The starting minibinder covered a helical face and neighbouring strands of a TonB C-terminal domain-containing protein from the Bacteroidota/Chlorobiota group. All structures and binding changes described here are computational predictions, not observations.

Target: MAKSIFLLFFSFFLFSSAYSQDVLKSAEQMPEPVGGLKAFYDYISANLKYPEDAKAKKIEGRVHVTFIVEADGSLSNVQVSKGLGSGCDEEAIRLIKSAPKWSAGKQGGSPVRVEVTRPITFKL

Starting binder: PSEEQKQKIREMMEMYKEKFEAFEKNAKKKIKSIEDPKDRKSYIVYLINMRGDYEFLQEKLQELLNQ

Co-folded model of the target and the binder:
Amino acid sequence: MAKSIFLLFFSFFLFSSAYSQDVLKSAEQMPEPVGGLKAFYDYISANLKYPEDAKAKKIEGRVHVTFIVEADGSLSNVQVSKGLGSGCDEEAIRLIKSAPKWSAGKQGGSPVRVEVTRPITFKL
Amino acid sequence: PSEEQKQKIREMMEMYKEKFEAFEKNAKKKIKSIEDPKDRKSYIVYLINMRGDYEFLQEKLQELLNQ
């Protein structure tokens, strides 16, 4: 029920289309985590290991992780586009690299590669 | 974006806000019903990240309005 507001978020990015390469920044159907945002953030909450340096310094915030959802739903090219430092960036990358598959984006009914950015929140 | 597109963005932001506020109201009730401390903590971390995702969405929509 509550997951529907975040599915609408993915649909919004159709208006910022970028068709210049093999990887789209917007598609008719945006990729989604299998099981929805709930499943994705359940995985995050169960697996996030707060870096000790960040904990000691009481660093909090959001790391923006940019990655490609491949046509087969696998996640690749995982990078931090806006960092927090003190080990949080590396932890966010680790979480995305180990995350469950997503459903692929689609354009014209065909699966396509789509670049997405997601926030990972660190809060003590 | 055109003025028509900006108006649709504002309507979308308001719709998301209303849905998220309803979600949080129900989530606060659910926290109180969770007896196991481990399960309650896990649900709280989940809520923290759901709020972070909502805030990220609102920030991106606002950026589009400012173009």

The binder's second helix lay across the target's helical Leu37, Lys38, Tyr41 and Ser45 and its strand residues Arg62, His64 and Thr117 to Thr121. The first helix reached the target's hydrophobic N-terminal segment. All mutations were in the binder, and each mutant was made from, and compared with, the best design at that point (the working design).

## Mutant 1: D53M

With D53M, predicted affinity decreased relative to the starting design. The binder's Asp53 had hydrogen-bonded to target Tyr41 and formed a salt bridge with Arg118. Methionine, capable of neither, rested against Arg118 and Pro119, and the binder shifted away from its original position.

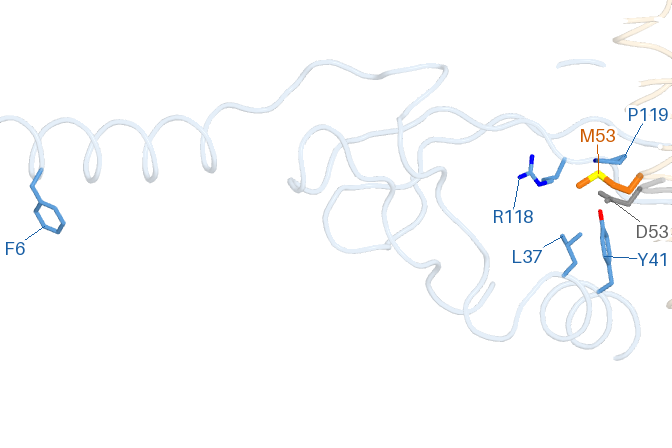
D53M near target Tyr41, Arg118 and Pro119, with the old side chain gray, the new one orange and target residues blue. Throughout, dashed lines are the polar contacts of just the one model drawn; the description keeps to bonds found in a majority of the models.

## Mutant 2: Y54K

Y54K gave a binder predicted to be tighter than the working design. Tyr54 had touched target Phe6, whereas lysine found no lasting partner. The binder moved, and its Glu55 lost a salt bridge to target Arg62. These losses did not explain the gain. Y54K was carried forward.

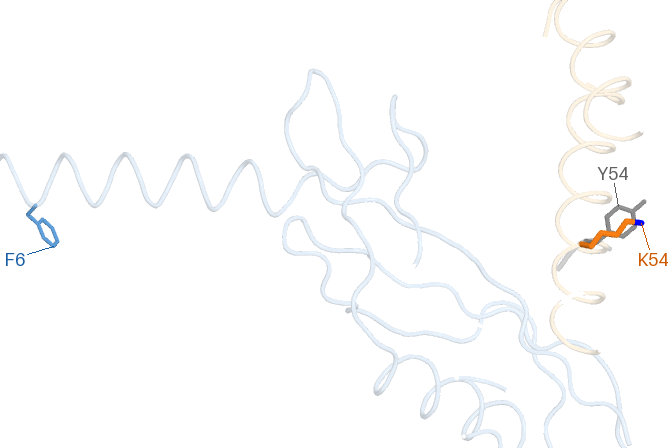
Y54K with target Phe6.

## Mutant 3: S42R, M50F, E59M

The S42R/M50F/E59M mutant showed greatly reduced predicted binding, and no reliable complex was modelled. The binder's Ser42 had hydrogen-bonded to target Ser45, Met50 had lain against Tyr41, and Glu59 had paired with Arg62. Added bulk or the lost charge could have been responsible.

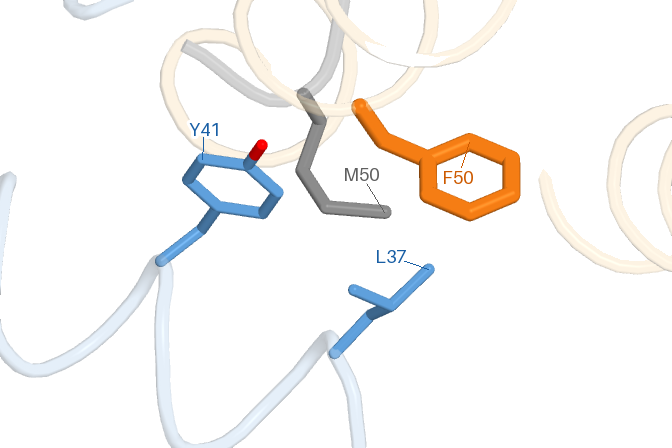
M50F with target Leu37 and Tyr41.

## Mutant 4: N49Q

N49Q had no net effect on computed binding. Like asparagine, glutamine touched target Tyr41 and hydrogen-bonded to the Thr121 backbone, and its longer side chain also reached Ile44. The binder's Glu55 regained its salt bridge, but Ser42 lost its hydrogen bond, perhaps offsetting the gains. Asn49 was retained.

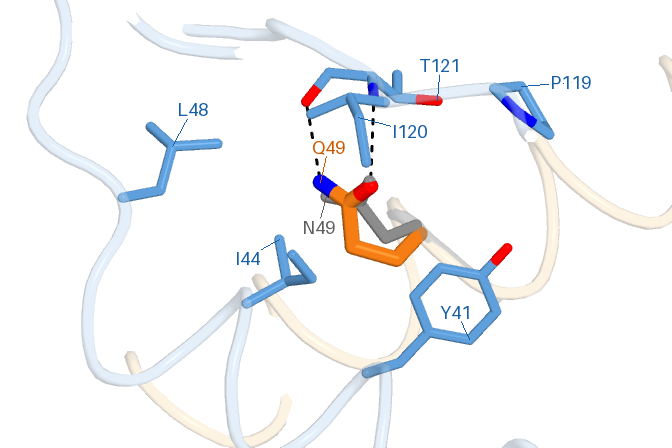
N49Q with target Tyr41, Ile44 and Thr121.

## Mutant 5: D53M

When D53M was made alongside Lys54, predicted affinity decreased. Methionine again exchanged the hydrogen bond and packing with target Tyr41 for contact with Arg118 and Pro119. The binder shifted, gaining contacts with target Leu37, Lys38 and Arg62, while its Ser42, Tyr46 and Asn49 each lost an interaction.

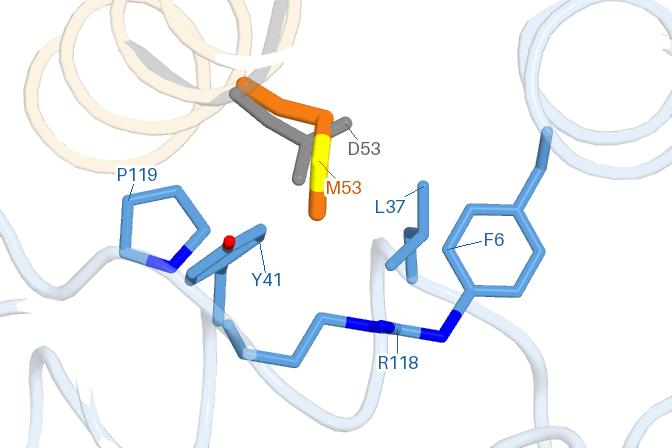
D53M near target Tyr41, Arg118 and Pro119, with the old binder superposed on the new pose.

## Mutant 6: Y46F

The Y46F binder was predicted to be about as tight as the working design. Both rings lay against target Lys38, Tyr41 and Asp42, suggesting that the hydroxyl contributed little. Tyr46 stayed.

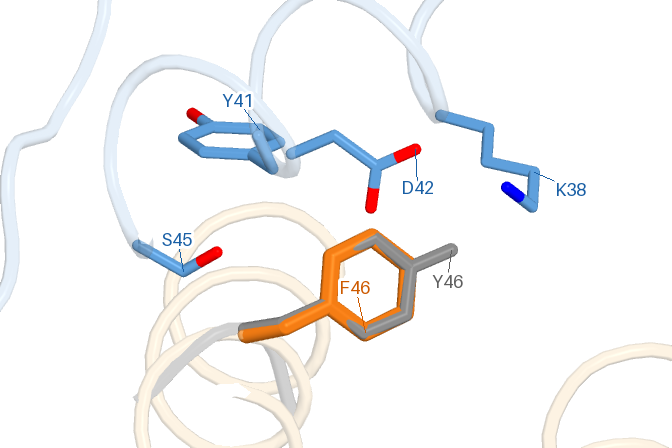
Y46F with target Lys38, Tyr41 and Asp42.

## Mutant 7: I48F, G52D, F56S

The I48F/G52D/F56S mutant showed far weaker predicted binding and could not be placed with confidence. All three binder positions faced the target's strands: Ile48 contacted Thr121 and the adjacent Lys123, Gly52 grazed Arg62, Pro119 and Thr121, and Phe56 covered His64, Thr117 and Pro119. Their effects could not be separated here.

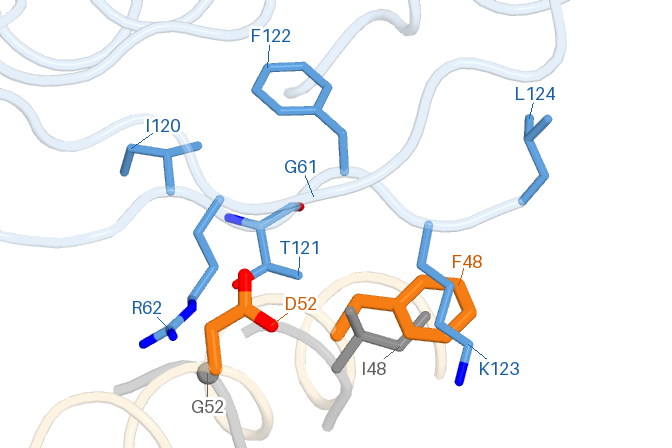
G52D and I48F near target Arg62, Thr121 and Lys123, with the mutant superposed on the earlier pose.

## Mutant 8: V45I, N49S, M50Q

Combining V45I, N49S and M50Q severely impaired computed binding, leaving no dependable model of the complex. The binder's Val45 had touched target Ser45, and Asn49 and Met50 had both met Tyr41. Serine may have been too short to reach the Thr121 backbone as asparagine did, but no mutation was isolated.

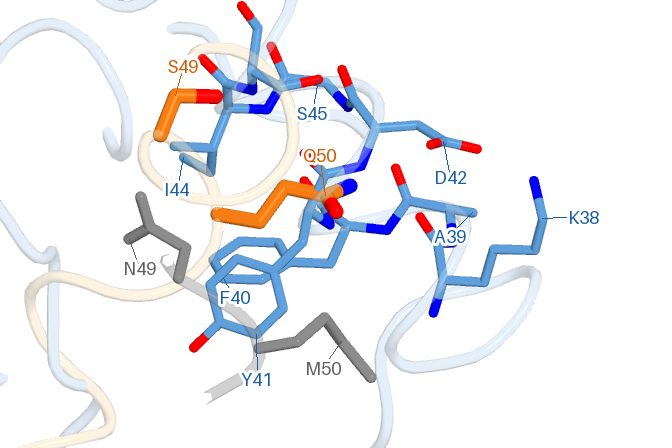
N49S and M50Q near target Tyr41, Ile44 and Ser45, with the mutant superposed on the earlier pose.

## Mutant 9: G52D

With G52D alone, predicted affinity fell sharply. Aspartate touched target Arg62 and hydrogen-bonded to Thr121, and the binder gained contact with Leu37. However, its Asn49 lost packing against Thr121 and its Ser42 lost the bond to Ser45. Glycine, having no side chain, probably let the helix sit close to the strands without burying a charge.

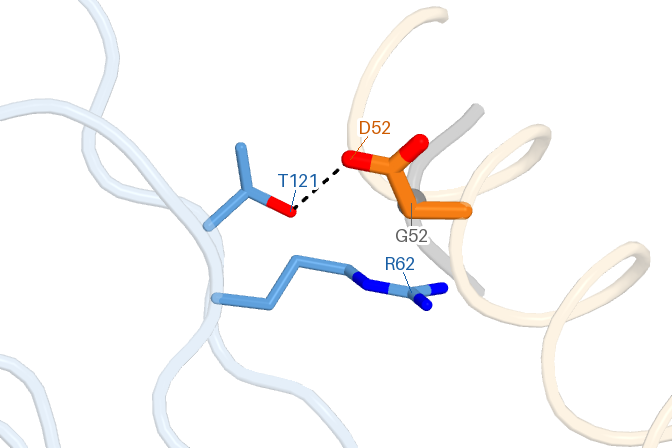
G52D with target Arg62 and Thr121.

## Mutant 10: S42T, V45L, D53R

S42T, V45L and D53R together gave a far looser predicted binder, with no trustworthy placement. The first two enlarged residues facing target Ser45. The third replaced the hydrogen-bond partner of target Tyr41 with a positive charge near Arg118, a plausible but unproven source of repulsion.

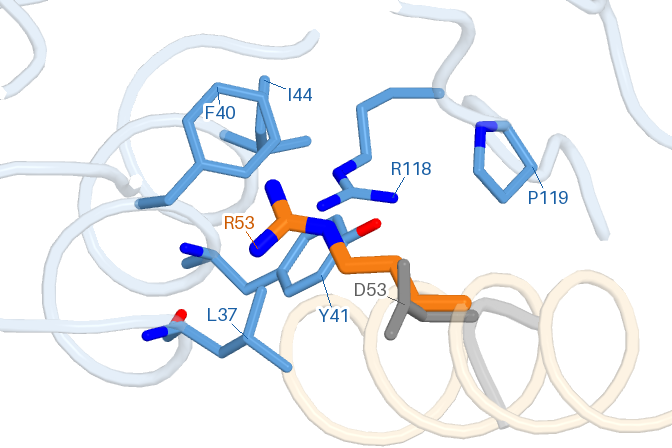
D53R near target Tyr41 and Arg118, with the mutant superposed on the earlier pose.

## Mutant 11: S42Q

The S42Q mutant showed improved predicted binding. Serine had hydrogen-bonded to target Ser45, whereas glutamine lay against both Ser45 and Ala46. The longer polar side chain probably covered this edge of the target helix more fully. S42Q joined Y54K in the working design.

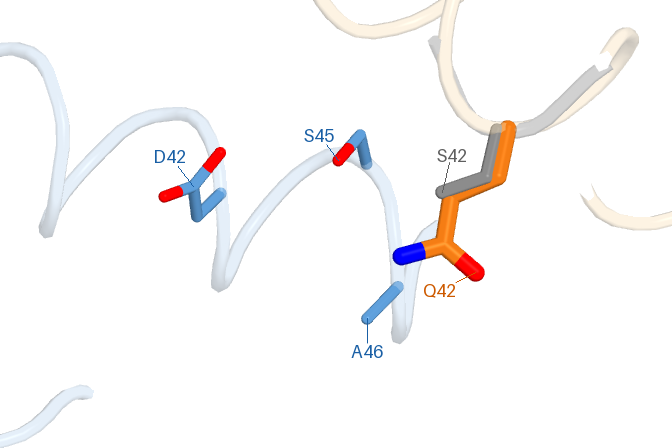
S42Q with target Asp42, Ser45 and Ala46.

## Mutant 12: N49Q

Introduced alongside Gln42, N49Q left computed binding essentially unchanged. Glutamine again kept the backbone hydrogen bond to target Thr121 and reached Ile44, and the binder's Glu55 paired with Arg62. The added contacts brought no clear benefit, and the mutation was not adopted.

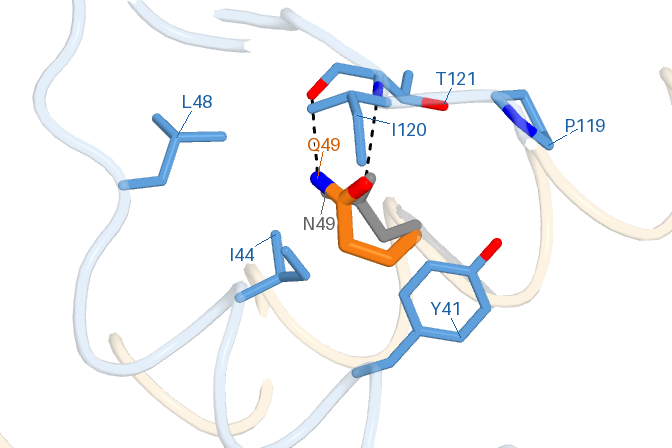
N49Q with target Tyr41, Ile44 and Thr121.

## Mutant 13: D53H, E55F, E59D

With D53H, E55F and E59D, predicted affinity dropped steeply and the binding mode became uncertain. The binder lost the acid that had engaged target Tyr41 and Arg118, as well as one lying near Arg62, while the acid paired with Arg62 was shortened. A poorer match to these arginines was a possible cause.

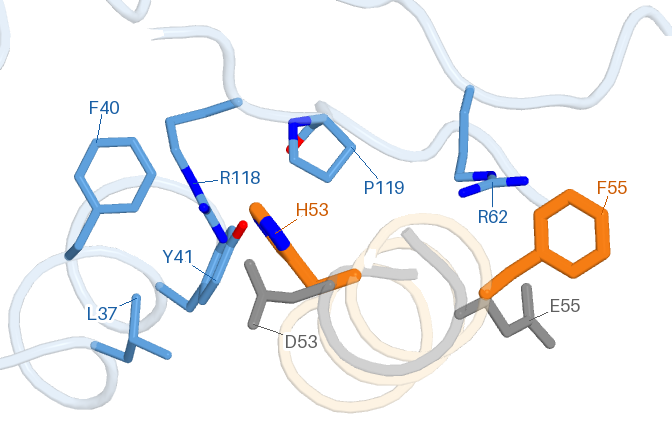
D53H and E55F near target Tyr41, Arg62 and Arg118, with the mutant superposed on the earlier pose.

## Mutant 14: D53M

In the design carrying Gln42 and Lys54, D53M gave a binder predicted to be about equally tight. Aspartate's hydrogen bond and salt bridge were lost, but methionine now stayed against target Tyr41 while touching Leu37, Arg118 and Pro119. Nonpolar contact apparently compensated when Tyr41 remained engaged, unlike in mutants 1 and 5. Asp53 was retained.

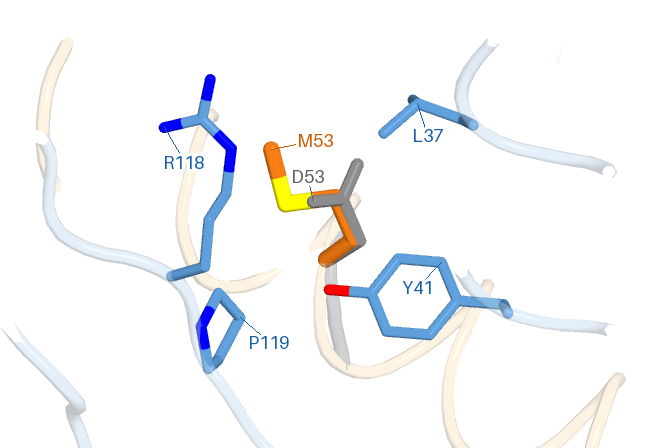
D53M with target Leu37, Tyr41, Arg118 and Pro119.

## Mutant 15: V45A, N49Q, K54Y

The V45A/N49Q/K54Y mutant showed stronger predicted binding. The binder's Ala45 only brushed target Ser45, and its Gln42 lost packing there. Gln49 now reached Ser45 as well as Tyr41, Ile44 and Thr121, keeping the backbone hydrogen bond. The restored Tyr54, like lysine, had no persistent target contact, and Glu55 paired with target Arg62.

Since N49Q alone had been neutral, alanine may have made room for glutamine, although no mutant isolated this effect. All three mutations were carried forward.

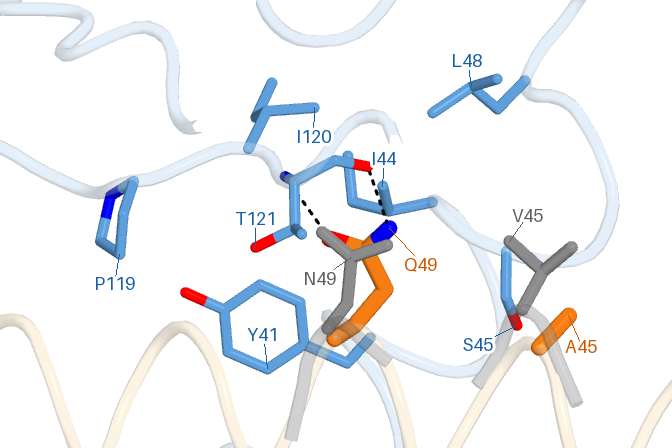
N49Q and V45A with target Tyr41, Ile44, Ser45 and Thr121.

## Mutant 16: K60R

K60R made no appreciable difference to computed binding. Lysine had skimmed target His64 and arginine skimmed Thr117, consistent with a peripheral position. Lys60 stayed.

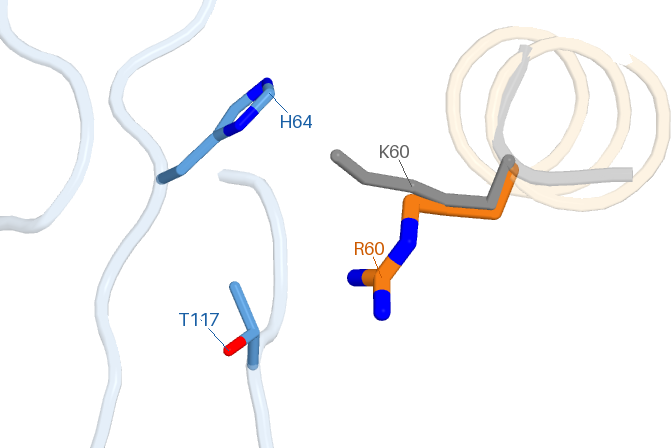
K60R with target His64 and Thr117.

## Mutant 17: F56S

With F56S alone, predicted affinity decreased greatly. Phenylalanine had spanned target His64, Thr117 and Pro119, but serine reached only Pro119, and the binder's Gln49 lost contact with Ser45. The small polar side chain probably left this strand surface uncovered. Like G52D, it could have accounted for the loss in mutant 7.

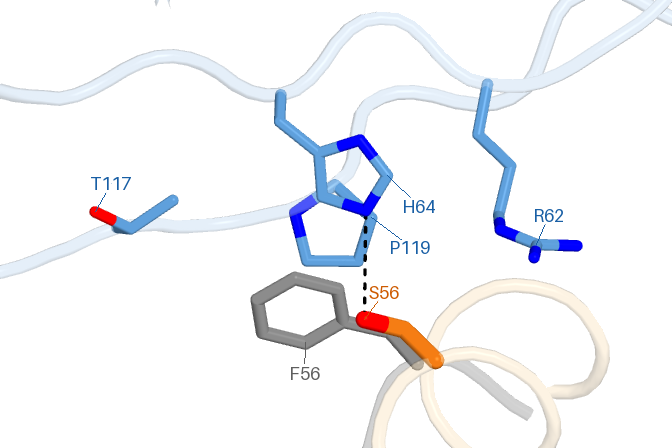
F56S with target His64, Thr117 and Pro119.

## Mutant 18: M50F

M50F alone gave a looser predicted binder. Methionine had rested against target Tyr41, whereas phenylalanine made no stable contact. A flexible chain seemingly fitted beside the tyrosine better than a rigid ring.

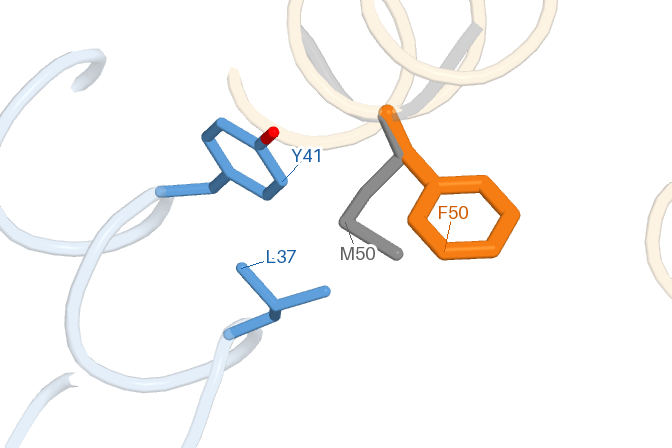
M50F with target Leu37 and Tyr41.

## Final design and target preferences

Mutant 15 was the best design overall, with a confidently modelled interface and far better predicted binding than the start. It differed by S42Q, V45A and N49Q, position 54 having returned to tyrosine.

Final binder: PSEEQKQKIREMMEMYKEKFEAFEKNAKKKIKSIEDPKDRKQYIAYLIQMRGDYEFLQEKLQELLNQ

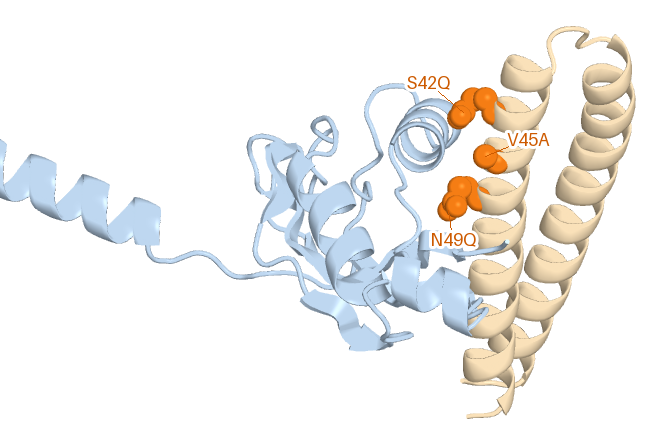
The final complex, with the target pale blue, the binder pale orange and side chains that differ from the start as orange spheres.

The predictions favored a single helix bridging the target's helical face and strands. Against the strands, they favored glycine at binder position 52 and a large ring at 56. Around target Tyr41, they favored an aromatic residue at 46, flexible methionine at 50, and an amide at 49 able to bond to the Thr121 backbone. Aspartate at 53 suited Tyr41 and Arg118, and methionine matched it only when Tyr41 contact survived.

Beside target Ser45 and Ala46, glutamine was preferred to serine at 42, and the best design paired Ala45 with Gln49. The binder's Ile48 contacted Thr121 and Lys123, and its Glu55 and Glu59 paired with Arg62, although none was mutated alone. The predictions argued most clearly against aspartate at 52 and serine at 56, and less strongly against phenylalanine at 50.